The target was an OmpR/PhoB-type domain-containing protein from Acidobacteriota: MPKSYSFGDFTIDLDRGCLVRAGEEVKLRPKVYEALKYLIENNNRLVSKEELIRAIWPASFVTDDSLVQCLVEVRRALGDEAQRCIKTVPRRGYMFIAEVNRVSLPRFDETSPVTLLSRSNQRSYRLP

The starting binder was a nanobody (VHH) of 122 residues: QVQLQESGGGLVQAGGSLRLSCAAAGRTDSIVRVGWFRQAPGKEREFVGTMFRSSGSTYYADSVKGRFIISRDNAKNTVYLQMNSLKPEDTAVYYCAAQVKDAVTGRYYVYWGQGTQVTVSS

The site comprised a target loop from Trp57 to Thr63, flanked by helices bearing Glu50, Ile53 and Arg54 on one side and Asp64 and Asp65 on the other. All three of the binder's CDR loops and part of its framework met this surface. Numbering is sequential along each chain and follows no antibody scheme. Every structure and outcome here was computed, and none was measured.

## Variant 1: positions 59, 97 and 107

The binder received arginine in place of Tyr59, tyrosine in place of Ala97 and lysine in place of Arg107. It was predicted to bind much worse than the starting design. The original residues had met the target's Pro58, Phe61 and aspartate pair, respectively. No reliable complex emerged, and the loss could not be assigned to any one substitution.

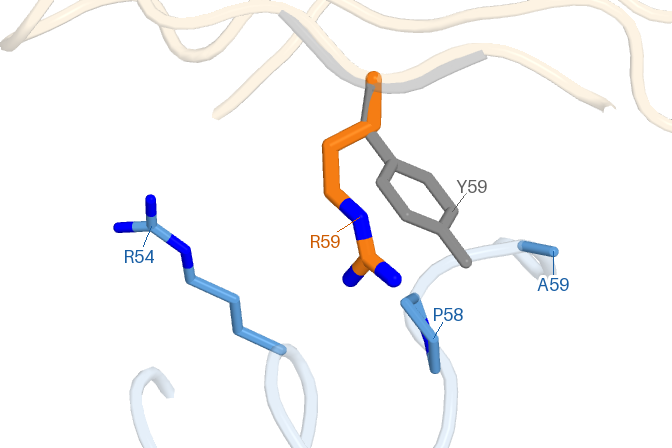
Arginine in place of Tyr59, overlaid on the earlier pose near target Arg54, Pro58 and Ala59, with the old side chain gray, the new one orange and target residues blue. Here and below, any dashes link polar atoms that lie close in one sampled model; the discussion ignores those that don't recur across predictions.

## Variant 2: position 33

With asparagine in place of Arg33 in CDR1, the binder was far less likely to bind, by the model. Arginine had hydrogen-bonded to the target backbone at Trp57, Pro58 and Ser60 while lying against Phe61. The variant could not be placed with confidence. Asparagine also donates hydrogen bonds, but was probably too short to span that loop.

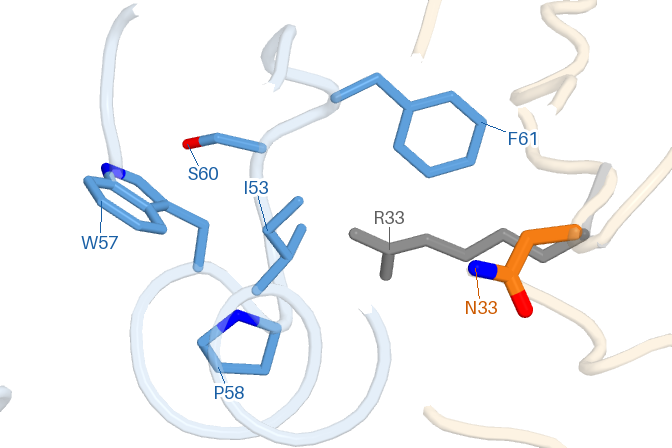
Asparagine in place of Arg33, overlaid on the earlier pose beside target Trp57, Pro58, Ser60 and Phe61.

## Variant 3: position 107

Lysine in place of Arg107 in CDR3 left predicted binding about the same. Arginine had formed salt bridges with the target's Asp64 and Asp65, whereas lysine simply rested against Asp64. Those bridges therefore seemed dispensable, at least with the positive charge retained. The starting design remained the current lead.

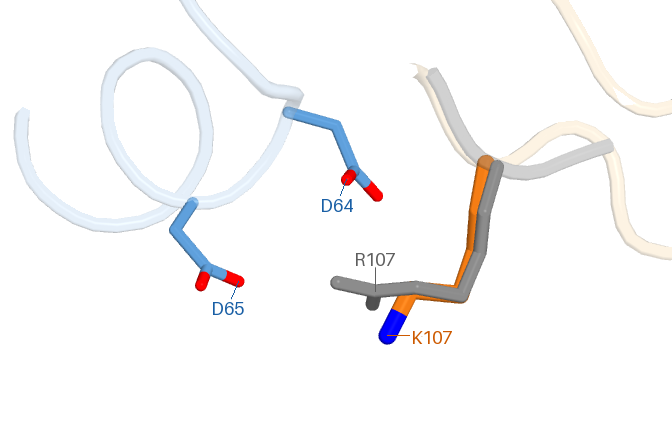
Lysine in place of Arg107, with target Asp64 and Asp65.

## Variant 4: positions 33, 52 and 107

This variant combined tyrosine in place of Arg33, valine in place of Phe52 and histidine in place of Arg107, and was predicted to bind far more weakly. It had no dependable pose. Losing arginine's hold on the target loop might have been enough, though the binder's contacts with target Arg54 and the aspartates were also at stake.

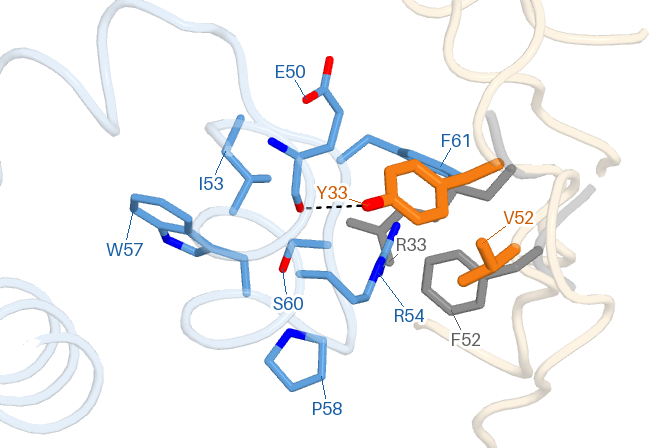
Tyrosine in place of Arg33 and valine in place of Phe52, near target Arg54, Trp57, Pro58 and Phe61.

## Variant 5: position 35

Arginine in place of Gly35 in CDR1 made the binder much less likely to bind, by the model. Glycine had only grazed the target's Phe61, and the variant's placement was uncertain. A long, charged side chain probably crowded the space that the ring needed. A residue can matter through the room it leaves.

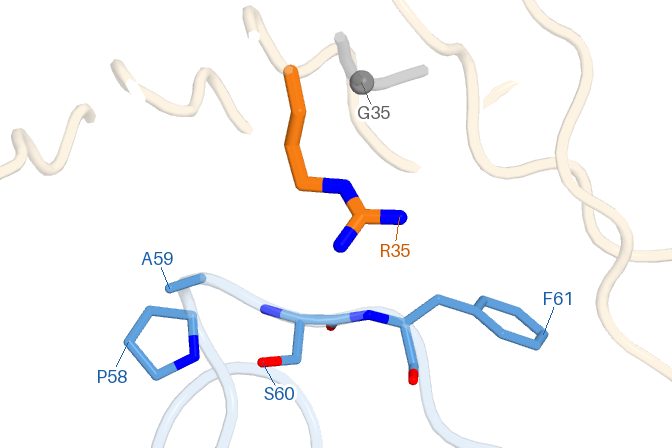
Arginine in place of Gly35, with target Pro58, Ala59, Ser60 and Phe61.

## Variant 6: positions 52, 107 and 110

Leucine in place of Phe52, histidine in place of Arg107 and tyrosine in place of Val110 gave a binder predicted to bind much worse. Valine had nestled against the target's Phe61 and Val62, where tyrosine may have been too bulky. With the contacts to target Arg54 and the aspartates also in question, and no trustworthy structure, the cause stayed open.

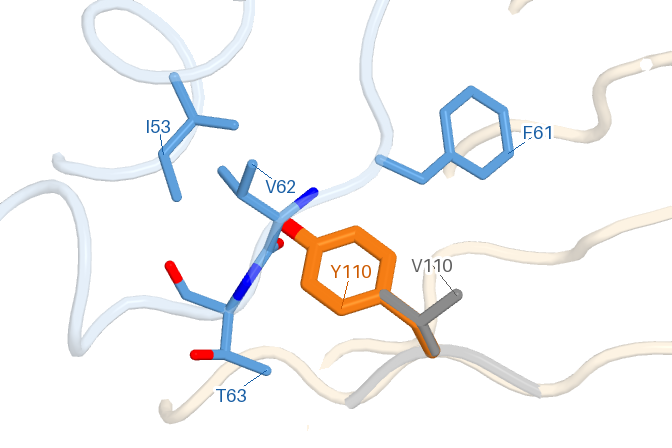
Tyrosine in place of Val110, overlaid on the earlier pose beside target Ile53, Phe61, Val62 and Thr63.

## Variant 7: position 33

With leucine in place of Arg33, the binder was predicted to bind far more weakly. No convincing complex formed in the model. Leucine might have matched arginine's nonpolar contact with the target's Phe61, but its side chain cannot form hydrogen bonds. Together with the asparagine result, this suggested a need for both reach and hydrogen-bond donors.

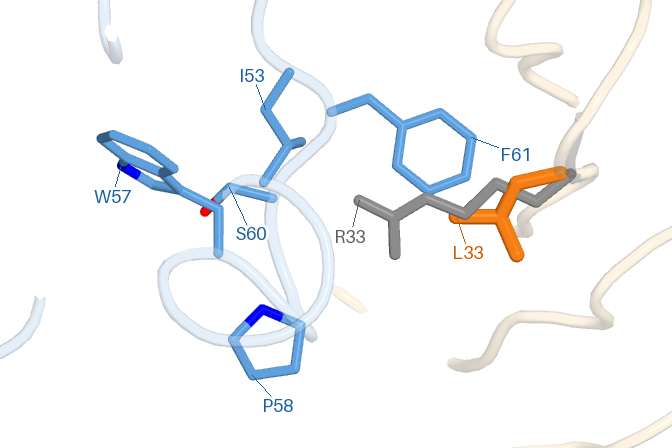
Leucine in place of Arg33, overlaid on the earlier pose beside target Trp57, Pro58, Ser60 and Phe61.

## Variant 8: position 59

Methionine in place of Tyr59 in CDR2 was predicted to make the nanobody bind better. Tyrosine had touched the target's Pro58, and methionine reached Ala59 as well. Its flexible, nonpolar chain plausibly followed the shape of these small hydrophobic residues more closely. This variant became the current lead.

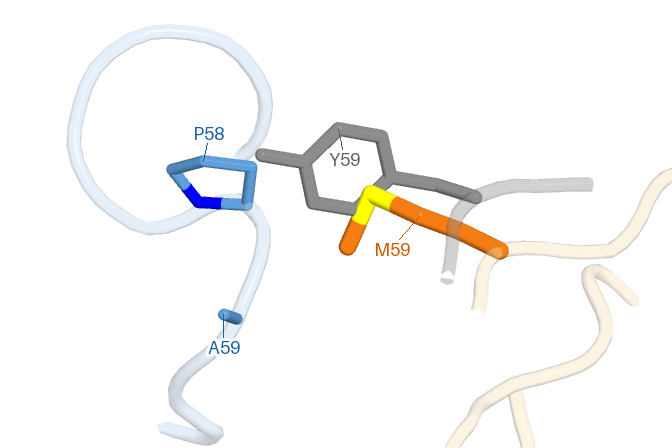
Methionine in place of Tyr59, with target Pro58 and Ala59.

## Variant 9: position 99

Given phenylalanine in place of Gln99 in CDR3, the binder was predicted to bind much worse than the current lead. Glutamine had touched the target's Phe61 and hydrogen-bonded to the backbone of Val62. The ring contacted Phe61, Val62 and Thr63 but could not supply that bond. The pose also shifted: binder Phe37 and Thr50 lost target Phe61, and binder Met59 lost target Ala59. Extra local packing apparently came at the expense of the wider fit.

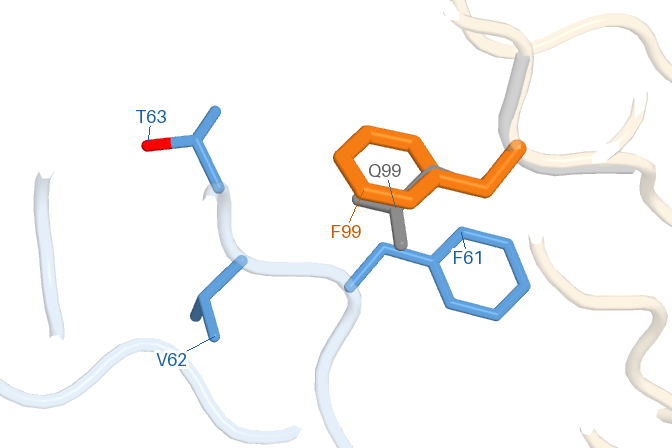
Phenylalanine in place of Gln99, with the old binder overlaid on the new pose near target Phe61, Val62 and Thr63.

## Variant 10: position 50

Phenylalanine in place of Thr50 in CDR2 left the binder far less likely to bind, by the model. Threonine had sat against the target's Phe61, and the variant found no well-defined pose. Aromatic rings can stack favorably, but this one probably occupied space needed by the target's own.

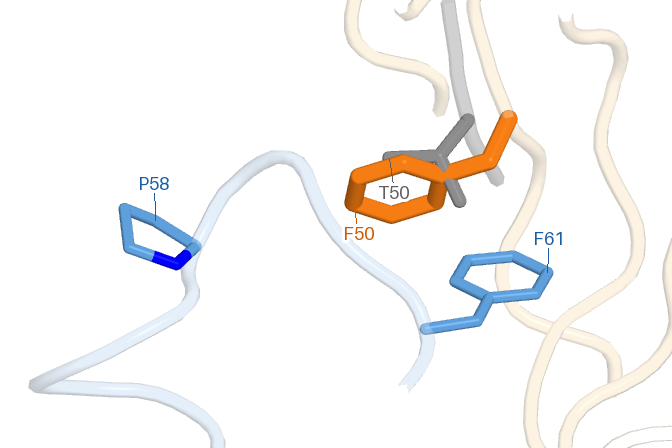
Phenylalanine in place of Thr50, with target Pro58 and Phe61.

## Variant 11: position 108

With isoleucine in place of Tyr108 in CDR3, the binder was predicted to bind much more tightly. Isoleucine preserved tyrosine's contacts with target Ile53, Thr63 and Asp64, including a backbone hydrogen bond to Asp64, but gave up Lys49 and Glu50. Nearby, binder Lys101 gained a salt bridge to target Glu50, and the backbone of binder Gly106 bonded to target Lys49. The smaller side chain may have let CDR3 settle against the helix. This variant became the current lead.

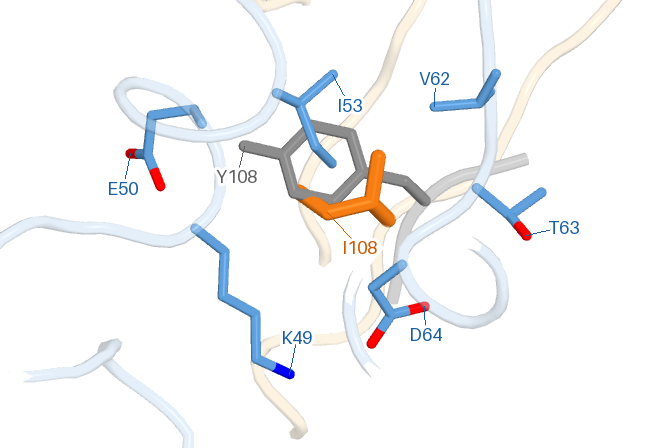
Isoleucine in place of Tyr108, with target Lys49, Glu50, Ile53, Thr63 and Asp64.

## Variant 12: positions 52, 104 and 110

A binder with lysine in place of Phe52, threonine in place of Val104 and aspartate in place of Val110 was predicted to bind far worse. Phe52 had lain against target Arg54, which could repel lysine, and Val110 against Phe61 and Val62, poor partners for aspartate. Val104 had only brushed target Arg91. Either new charge might have been responsible, but no reliable pose was available to check.

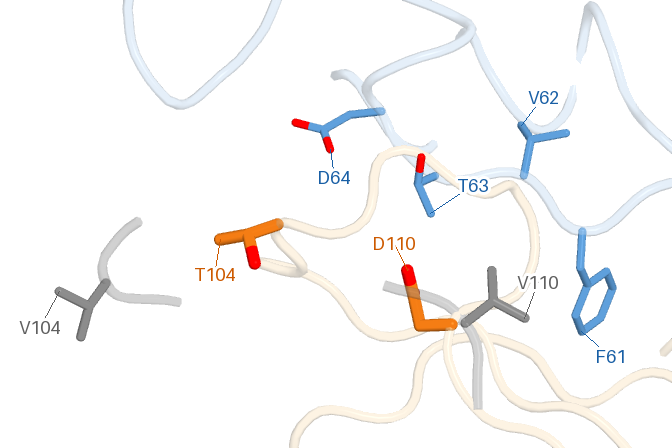
Aspartate in place of Val110 and threonine in place of Val104, overlaid on the earlier pose near target Phe61, Val62, Thr63 and Asp64.

## Variant 13: positions 52, 55 and 59

CDR2 received tryptophan in place of Phe52, aspartate in place of Ser55 and tyrosine in place of Met59. The result was predicted to bind more tightly and became the current lead. Tryptophan extended phenylalanine's contact with target Arg54 to Glu50 and Ile53. Aspartate formed a salt bridge with Arg54, where serine had had no lasting contact, and tyrosine touched target Pro58 and Ala59 as methionine had.

The binder's Ser54 and Ser57 also gained hydrogen bonds to Arg54, and its Gln99 reached Ile53, while its Lys101 and Val110 lost packing against Glu50 and Val62, respectively. Better enclosure of the target's Arg54 was a plausible explanation, though no substitution could be credited alone.

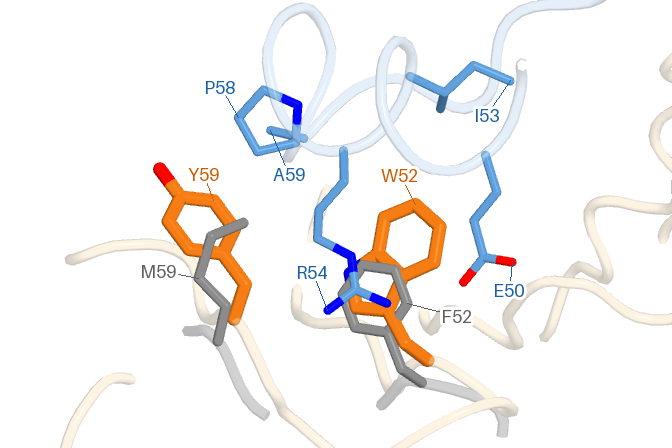
Tryptophan in place of Phe52 and tyrosine in place of Met59, with target Glu50, Ile53, Arg54, Pro58 and Ala59.

## Variant 14: position 97

Valine in place of Ala97 in CDR3 made little difference to predicted binding. Both side chains touched the target's Phe61. Binder Val110 picked up target Thr63, while binder Ser57 lost its hydrogen bond to target Arg54. A little extra bulk seemed tolerable here, but the current lead kept alanine.

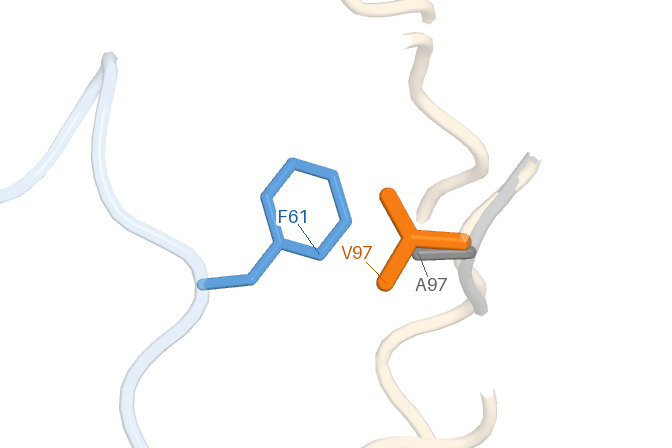
Valine in place of Ala97, with target Phe61.

## Variant 15: positions 33, 35 and 97

With lysine in place of Arg33, lysine in place of Gly35 and leucine in place of Ala97, the binder was much less likely to bind, by the model. All three positions had bordered the target's Phe61, and the new complex was too uncertain to interpret. Crowding of the ring and loss of arginine's hydrogen bonds were both possible causes.

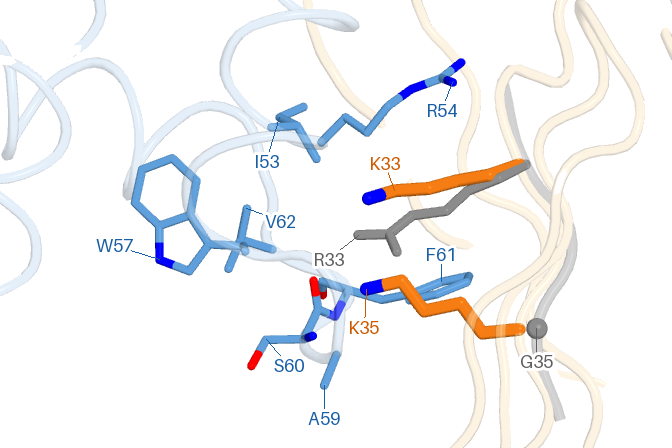
Lysine in place of both Arg33 and Gly35, overlaid on the earlier pose near target Trp57, Ala59, Ser60 and Phe61.

## The resulting design

Variant 13 was the best overall, with this sequence: QVQLQESGGGLVQAGGSLRLSCAAAGRTDSIVRVGWFRQAPGKEREFVGTMWRSDGSTYYADSVKGRFIISRDNAKNTVYLQMNSLKPEDTAVYYCAAQVKDAVTGRIYVYWGQGTQVTVSS

It carried Trp52, Asp55 and Ile108, with position 59 back to tyrosine. Its interface was modelled confidently, and it was predicted to bind far better than the starting design.

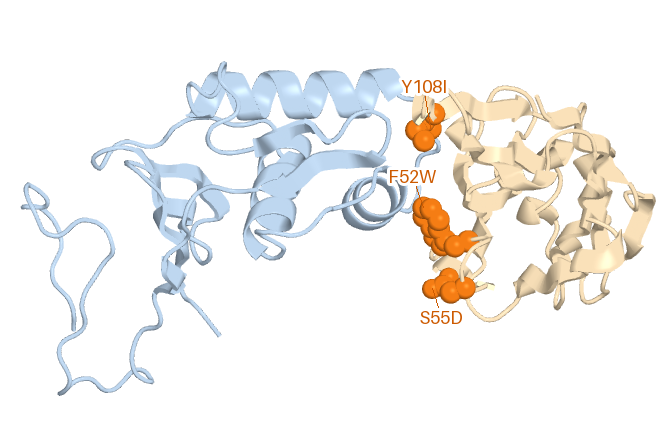
The final complex, with the target pale blue, the binder pale orange and side chains that differ from the start as orange spheres.

The predictions favored leaving room for the target's Phe61 among binder Phe37, Thr50, Ala97 and Val110, with glycine at 35. They also favored binder Arg33 and Gln99, whose long polar side chains bonded to the backbone of the target loop. On the neighboring helix, they favored compact, hydrophobic Ile108 against target Ile53 and, as a pair, aromatic Trp52 and acidic Asp55 around target Arg54. Binder position 59 suited methionine or tyrosine against target Pro58 and Ala59, while 107 accepted arginine or lysine beside the target's aspartates. The changes to avoid, by the model, were large or charged additions around Phe61 and the loss of side chains that hydrogen-bond to the loop's backbone.